Side-chain changes in a nanobody against a Hemiselmis A/B barrel protein

The target was a stress-response A/B barrel domain-containing protein from Hemiselmis.

Target sequence: MPVKHIVLFKFKADAGDDKISAVKDGLLALKPSLPGILDMSFGATFMHDRAQGYTHALVVDLKDKDALTEYAGNADHVAVITNHIKPNLDAPPLAMDYEF

Starting nanobody, numbered sequentially along the chain: QVQLVESGGGLVQTGGSLRLSCAASGRTENIVLMGWFRQAPGKEREFVSSIIWNSGRTFYANSVKGRFTISRDNAKNTVYLQMNSLKAEDTAVYYCAAVDLPRGSGGSYYIEEYWGQGTQVTVSS

In silico complex, binder last:
């Protein structure tokens, strides 16, 4: 069963475009190295009223739950989180996962 | 349960060099990466460089590429930051960081970060 991995981020208001681009580039670069990733997208919300302060979303389509586990434990993925994501967050990310 | 001790900071002239060291001790067997962050007065802490422990793959902030080199000594659980061609804007407290990736009972990974006390680097003309 394929998995949809959804993560919402509250980036700091003063996180510059270069910092956010490093997050996007780092996340998208994972796809060639992790064959369980079927598709990835990352972007800023254009609808703020109902976003509850979240600023950006990552959506990852994964082959199955085992691919999600491999993604979560991947050292390059952890490096993106610790180098670029966490330093620029206002709050912990919100994550949801479902099979489709 | 990971302790980090930095050394090698100091005062240096523009264009000079310094080498920072960070030794990890304690429960170090699950460290997945180590690296350096810095914080200048009145600024937020920013990423400088990191190295993935097993593969040796390195990462650099754009502001330091070509001037700084990160390396490791696996036997000593130590990471080094060679800083060349130093500029006034490199003045900051440099913090060593180590990242641990334990698994929870449900199979989820948890990211745990450990930080050193920081070492001052001051670049003057």
């Amino acid at each position: 069963m394929p998995v949809k991995h959804i993560v919402l981020f509250k980036f700091k208001a003063d996180a510059g475009d270069d910092k956010i681009s490093a997050v996007k580039d780092g996340l998208l670069a994972l796809k060639p190295s992790l064959p369980g990733i079927l598709d990835m997208s990352f972007g800023a919300t254009f609808m703020h009223d109902r976003a509850q302060g979240y600023t950006h979303a990552l959506v990852v389509d994964l082959k199955d739950k085992d691919a999600l586990t491999e993604y979560a434990g991947n050292a390059d993925h952890v490096a993106v989180i610790t180098n670029h994501i966490k330093p620029n967050l206002d709050a912990p990310p919100l994550a949801m996962d479902y099979e489709f | 349960q990971v302790q980090l001790v930095e050394s090698g900071g100091g005062l240096v002239q523009t264009g000079g060099s310094l080498r920072l060291s960070c030794a990890a001790s304690g429960r170090t067997e699950n460290i997945v990466l180590m690296g350096w962050f810095r914080q200048a007065p009145g600024k937020e802490r920013e990423f400088v460089s990191s190295i993935i422990w097993n593969s040796g793959r390195t990462f650099y902030a754009n502001s330091v590429k070509g001037r700084f080199t990160i390396s490791r000594d696996n036997a000593k659980n130590t990471v080094y930051l060679q800083m060349n061609s130093l500029k006034a804007e490199d003045t900051a407290v440099y913090y060593c960081a180590a990242v641990d990736l334990p698994r929870g009972s449900g199979g989820s990974y948890y990211i745990e970060e450990y930080w050193g006390q920081g070492t001052q680097v001051t670049v003057s003309s």

All structures and outcomes below were predicted by computation, and none was tested in an experiment.

Trial 1. The starting nanobody, as the first template, received glycine in place of Tyr109, a CDR3 residue that lay against target Ala72 and Gly73. The substitution was predicted to reduce affinity for the target greatly, and the template was kept. The variant could not be placed reliably on the target. Glycine removed the ring and probably loosened the loop, and either effect could have contributed.

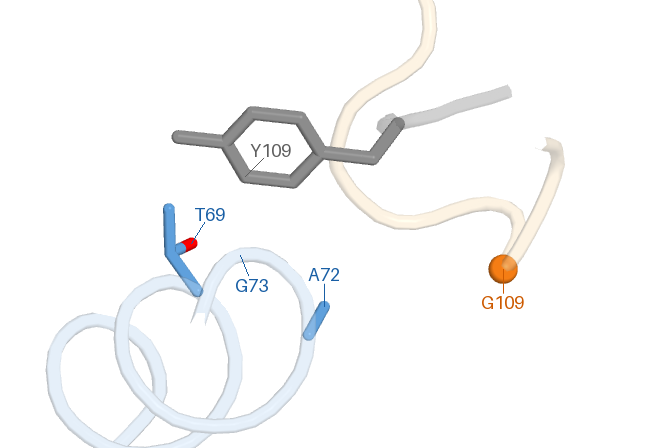
Glycine in place of binder Tyr109, overlaid on the template's pose, with the old side chain in gray, the new residue in orange and target Thr69, Ala72 and Gly73 in blue. The close-ups each come from a single predicted structure, whose polar contacts are dashed; the description keeps to bonds found in a majority of the models.

Trial 2. The change was isoleucine in place of Val32, a CDR1 residue that only grazed target Val78. Computationally, the binder carrying Ile32 bound favorably compared with the template, and it became the new template. Ile32 rested against Val78, so its extra carbon probably closed a small gap between two hydrophobic side chains while preserving the branching of valine.

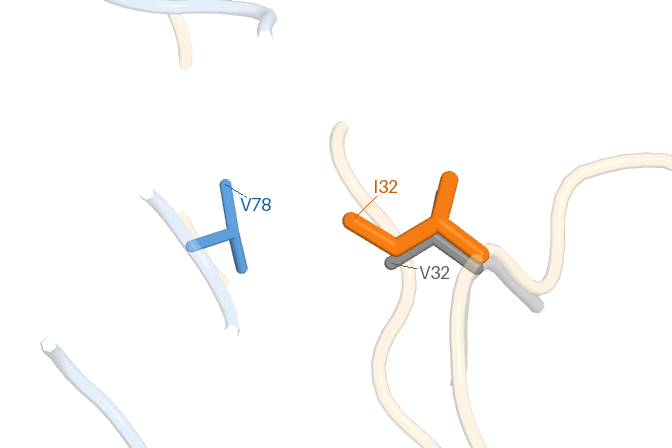
Isoleucine in place of binder Val32, beside target Val78.

Trial 3. Leucine was put in place of Tyr109, which in this template covered target Thr69, Ala72 and Gly73. The binder bearing Leu109 was predicted to underperform the template by a wide margin and was set aside. Leucine reached only Ala72, and binder Leu33 lost its contact with target Val78. Small residues such as alanine and glycine leave a helix surface fairly flat, which may have suited a broad ring better than a shorter, forked side chain.

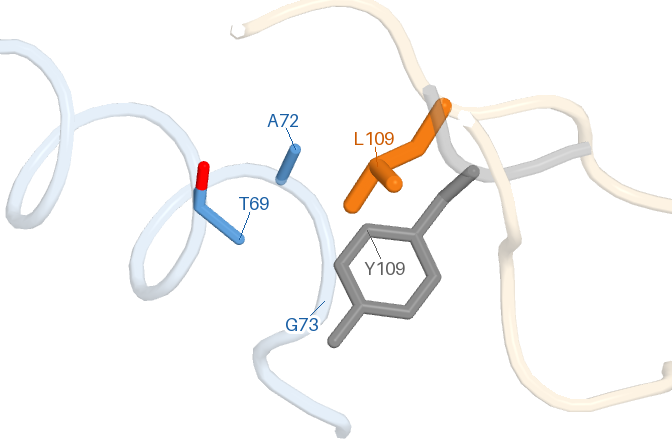
Leucine in place of binder Tyr109, with target Thr69, Ala72 and Gly73.

Trial 4. The change was tryptophan in place of Tyr110, a CDR3 residue with no lasting contact with the target. The substitution lowered the predicted affinity and was not kept. Tryptophan made no lasting contact either, while binder Leu33 again parted from target Val78. Direct contacts did not explain the result, although the larger ring might have disturbed the neighboring loops.

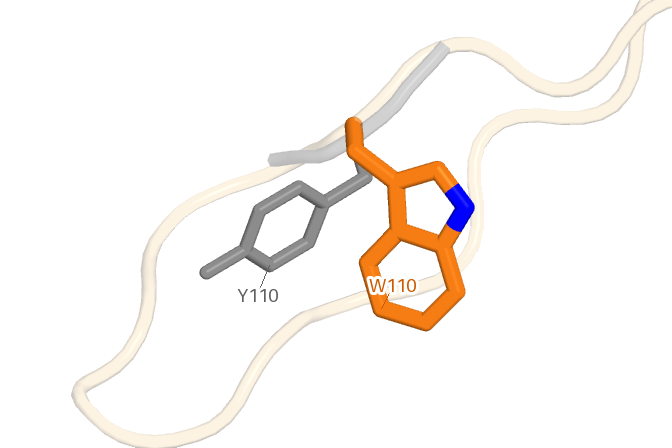
Tryptophan in place of binder Tyr110, with no target residue near enough to be drawn.

Trial 5. Proline went in place of Ile111, a CDR3 residue that sat against target Val78 and Ile81. Computationally, the binder carrying Pro111 bound very unfavorably compared with the template, which stayed as it was. Proline still touched Val78 and formed a backbone hydrogen bond to target Lys86, but it no longer reached Ile81. Binder Leu33 gained a contact with target Thr82, and binder Tyr110 with Lys86, whereas binder Leu33 and Leu101 both left Val78. Proline's constrained backbone probably reshaped CDR3, and the new contacts apparently did not make up for the lost hydrophobic packing.

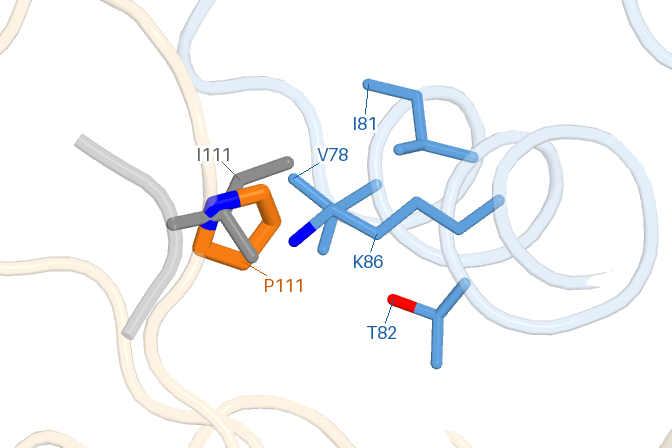
Proline in place of binder Ile111, with target Val78, Ile81, Thr82 and Lys86.

Trial 6. The change was glutamine in place of Tyr109, the CDR3 residue lying over target Thr69, Ala72 and Gly73. The binder bearing Gln109 underperformed the template in the prediction and was dropped. Glutamine merely brushed Gly73, which again suggested that the ring was needed to cover this patch. Polar glutamine nevertheless cost less than leucine had, so hydrophobicity alone did not seem to be the requirement.

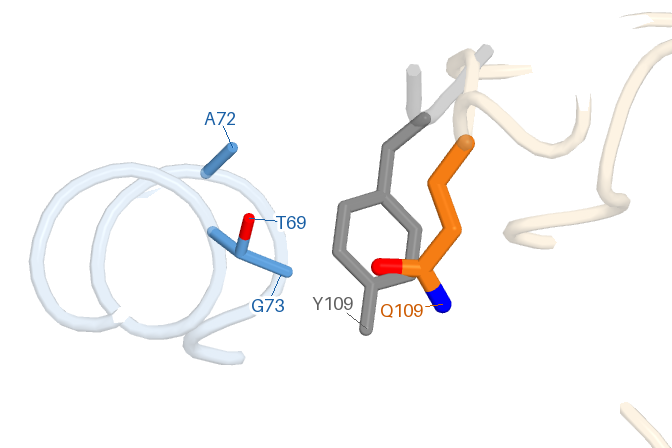
Glutamine in place of binder Tyr109, with target Thr69, Ala72 and Gly73.

Trial 7. Methionine was put in place of Arg57, a CDR2 residue that formed a salt bridge with target Asp76. The substitution was predicted to reduce affinity sharply, so arginine stayed. No dependable model of the complex emerged. Methionine is long and flexible like arginine but uncharged, and the likely cost was leaving Asp76 without its positive partner.

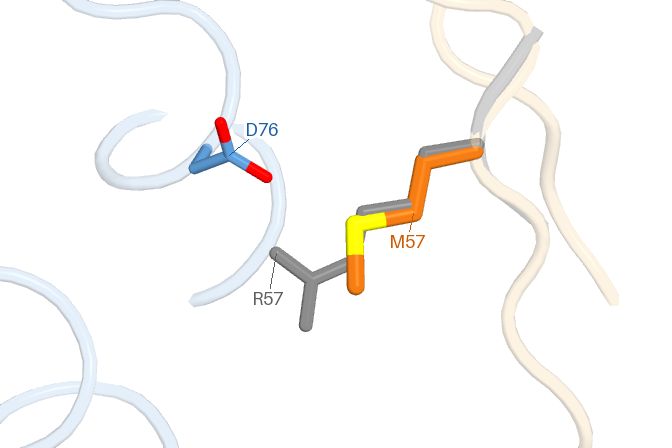
Methionine in place of binder Arg57, overlaid on the template's pose, with target Asp76.

Trial 8. The change was isoleucine in place of Leu101, a CDR3 residue in contact with target Gly73 and Val78. Computationally, the binder carrying Ile101 bound far less favorably than the template and was discarded. Its position on the target was too uncertain for contacts to be assigned. The two residues are isomers, so shape was the probable cause: isoleucine branches next to the backbone, where it may have crowded the loop or fitted the helix poorly.

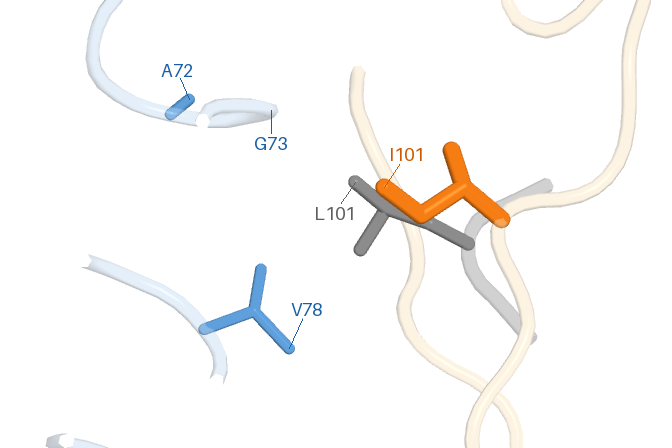
Isoleucine in place of binder Leu101, with target Ala72, Gly73 and Val78.

Trial 9. Threonine went in place of Ser50, a CDR2 residue hydrogen-bonded to target Asn83. The binder bearing Thr50 was predicted to outperform the template and replaced it, carrying Ile32 forward as well. Threonine kept the hydrogen bond and also pressed against Asn83, so its methyl group probably added packing at no cost to the hydroxyl. Binder Leu33 and framework Phe37 both gained contact with target Thr82. Leu33 left target Val78 here too, which showed that this loss need not mean a poorer design.

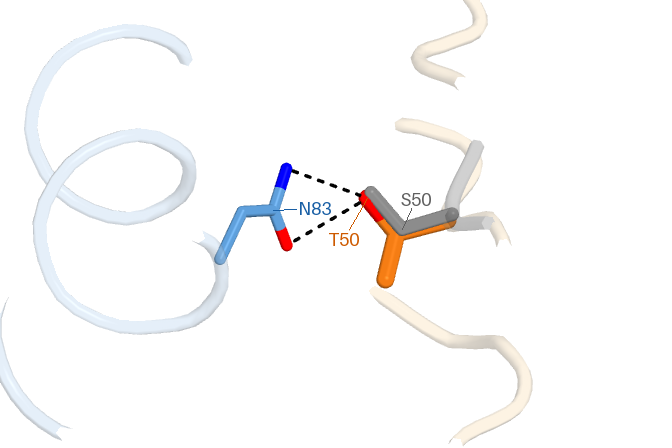
Threonine in place of binder Ser50, beside target Asn83.

Trial 10. The change was proline in place of Leu33, the CDR1 residue that now touched target Ala79 and Thr82. The substitution greatly reduced the computed affinity, and leucine was retained. The modelling gave no trustworthy binding arrangement. Proline has less reach than leucine and lacks a backbone amide hydrogen, so it may have both removed packing and distorted the end of CDR1.

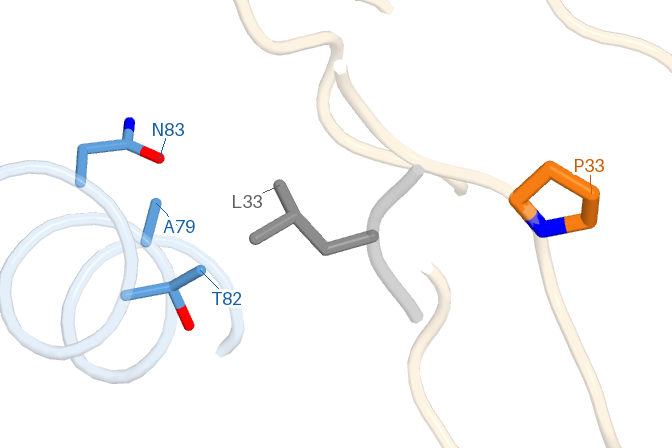
Proline in place of binder Leu33, overlaid on the template's pose, with target Ala79, Thr82 and Asn83.

Trial 11. Lysine was put in place of Arg57, the CDR2 salt-bridge partner of target Asp76. Computationally, the binder carrying Lys57 bound comparably to the template, which therefore kept its arginine. Lysine also formed the salt bridge. Taken with the methionine trial, this suggested that the positive charge mattered more than the particular group that carried it.

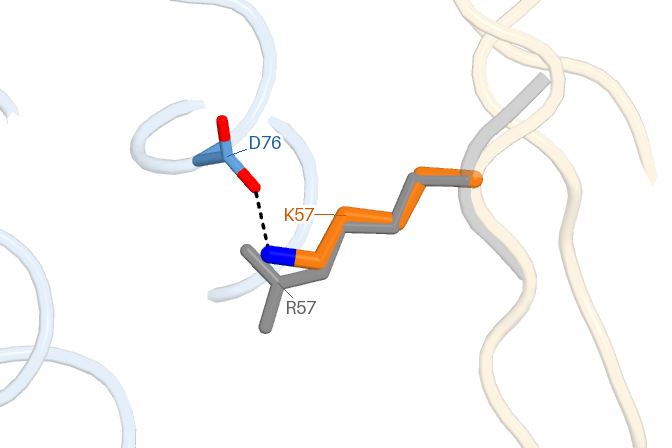
Lysine in place of binder Arg57, beside target Asp76.

Trial 12. The change was isoleucine in place of Glu113, a CDR3 residue that lay along target Lys86 and formed a salt bridge with it. The binder bearing Ile113 was predicted to underperform the template severely and was not taken further. It had no reliable placement on the target. Isoleucine presumably removed the charge pairing and set a hydrophobic group beside a lysine that preferred water or a carboxylate.

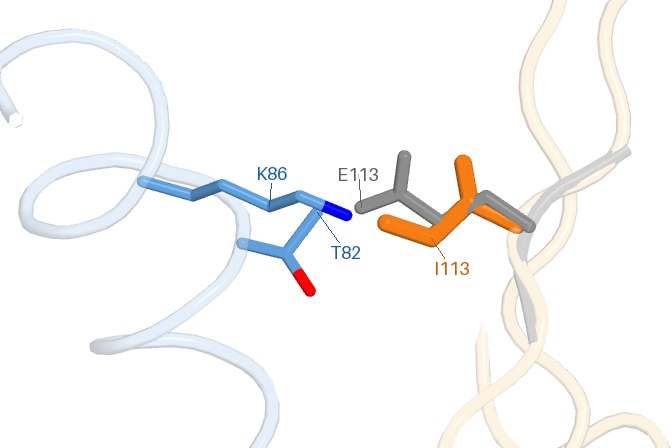
Isoleucine in place of binder Glu113, overlaid on the template's pose, with target Thr82 and Lys86.

Trial 13. Aspartate went in place of Glu113, the same CDR3 partner of target Lys86. The substitution was neutral with respect to predicted affinity, and glutamate remained in the template. The shorter side chain held the salt bridge but gave up the packing against Lys86. The negative charge thus appeared to be the main contribution of this position.

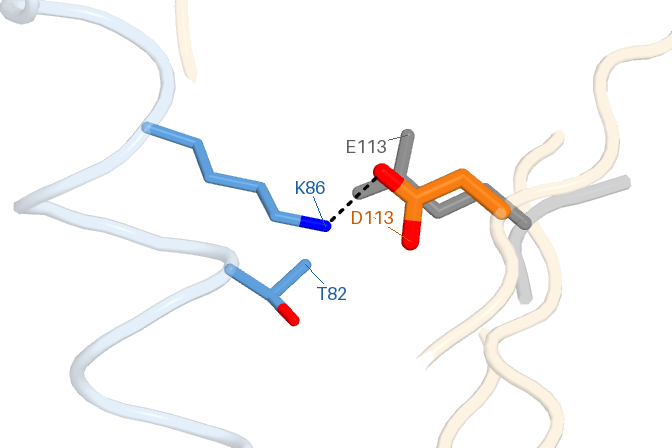
Aspartate in place of binder Glu113, with target Thr82 and Lys86.

Trial 14. Glycine in place of Tyr109 was tried again, now on the template with Ile32 and Thr50, where the tyrosine touched target Thr69, Ala72 and Gly73. Computationally, the binder carrying Gly109 bound unfavorably compared with the template and was set aside. Glycine made no persistent contact, and binder Leu101 came away from target Val78, hinting that the ring also helped to position the rest of CDR3. The penalty was milder than in trial 1, possibly because the rest of the interface had improved.

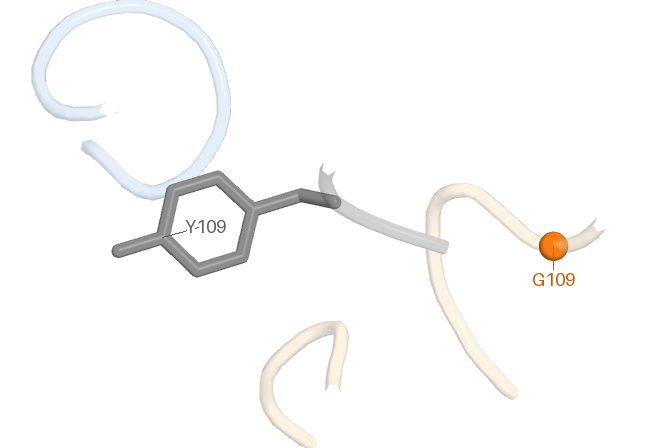
Glycine in place of binder Tyr109, with the template overlaid on the variant's pose and no target residue near enough to be drawn.

Trial 15. The change was glycine in place of Thr50, the CDR2 residue that both touched and hydrogen-bonded to target Asn83. The binder bearing Gly50 fell far short of the template in the prediction, so threonine stayed. How the variant sat on the target remained uncertain. Glycine lacks the hydroxyl shared by serine and threonine, which made the lost hydrogen bond a plausible cause, along with lost packing and a more flexible backbone.

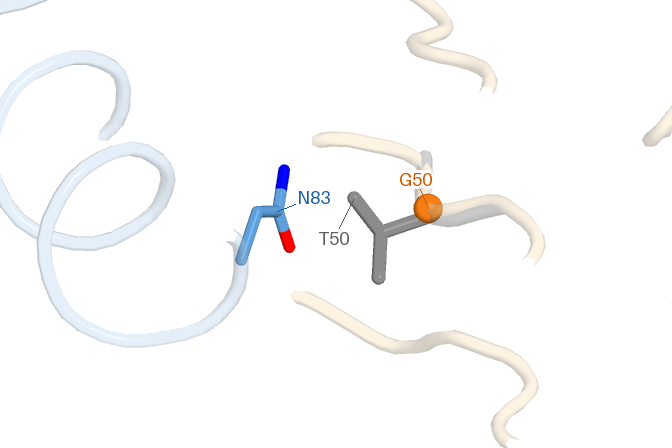
Glycine in place of binder Thr50, overlaid on the template's pose, with target Asn83.

Trial 16. Tyrosine was put in place of Thr50, the same CDR2 partner of target Asn83. The substitution was predicted to reduce affinity greatly and was not kept. The modelled complex was too doubtful to interpret. Tyrosine carries its hydroxyl at the far end of a large ring, so it probably overshot Asn83 and crowded a site suited to a small residue.

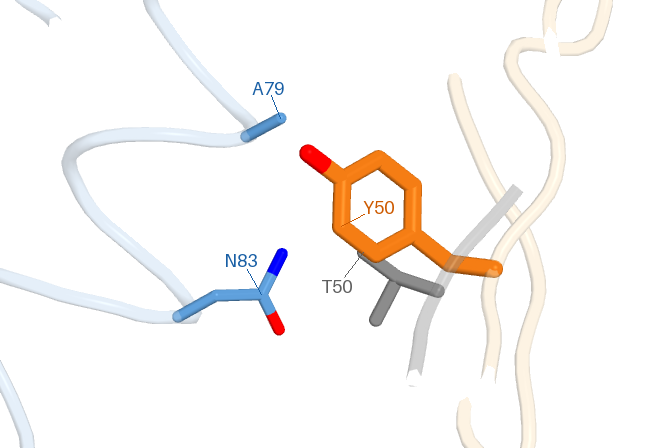
Tyrosine in place of binder Thr50, with target Ala79 and Asn83.

The best design overall carried isoleucine in place of Val32 and threonine in place of Ser50. It was predicted to bind far better than the starting nanobody, with moderate confidence in the modelled interface.

Final sequence: QVQLVESGGGLVQTGGSLRLSCAASGRTENIILMGWFRQAPGKEREFVSTIIWNSGRTFYANSVKGRFTISRDNAKNTVYLQMNSLKAEDTAVYYCAAVDLPRGSGGSYYIEEYWGQGTQVTVSS

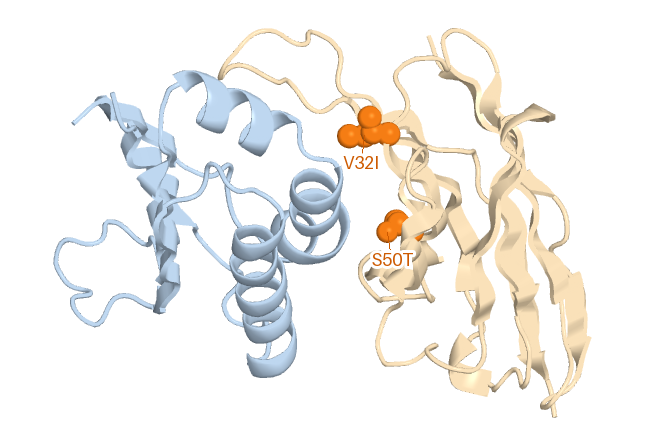
The whole final complex, with the target in pale blue, the binder in pale orange and the changed side chains, Ile32 and Thr50, as orange spheres.

The predictions favored a binder that covered the target's helical surface with closely fitting nonpolar and aromatic side chains. Binder Ile32 and Leu101 met target Val78, binder Leu33 met Ala79 and Thr82, and binder Ile111 met Ile81. Over target Thr69, Ala72 and Gly73, binder Tyr109 did better than every replacement tried. Binder Phe37, Phe47, Ile52, Phe59 and Val99 added packing, and binder Glu44 paired with target Lys12 while lying near the like-charged Asp14, but these positions were never varied.

At the polar contacts, the predictions favored a small hydroxyl-bearing residue at binder position 50, preferably threonine, for target Asn83. They also favored arginine or lysine at position 57 for target Asp76, and glutamate or aspartate at position 113 for target Lys86. They argued against removing either charge, and against proline at binder position 33 or 111, glycine or tyrosine at 50, isoleucine at 101, loss of the ring at 109 and tryptophan at 110.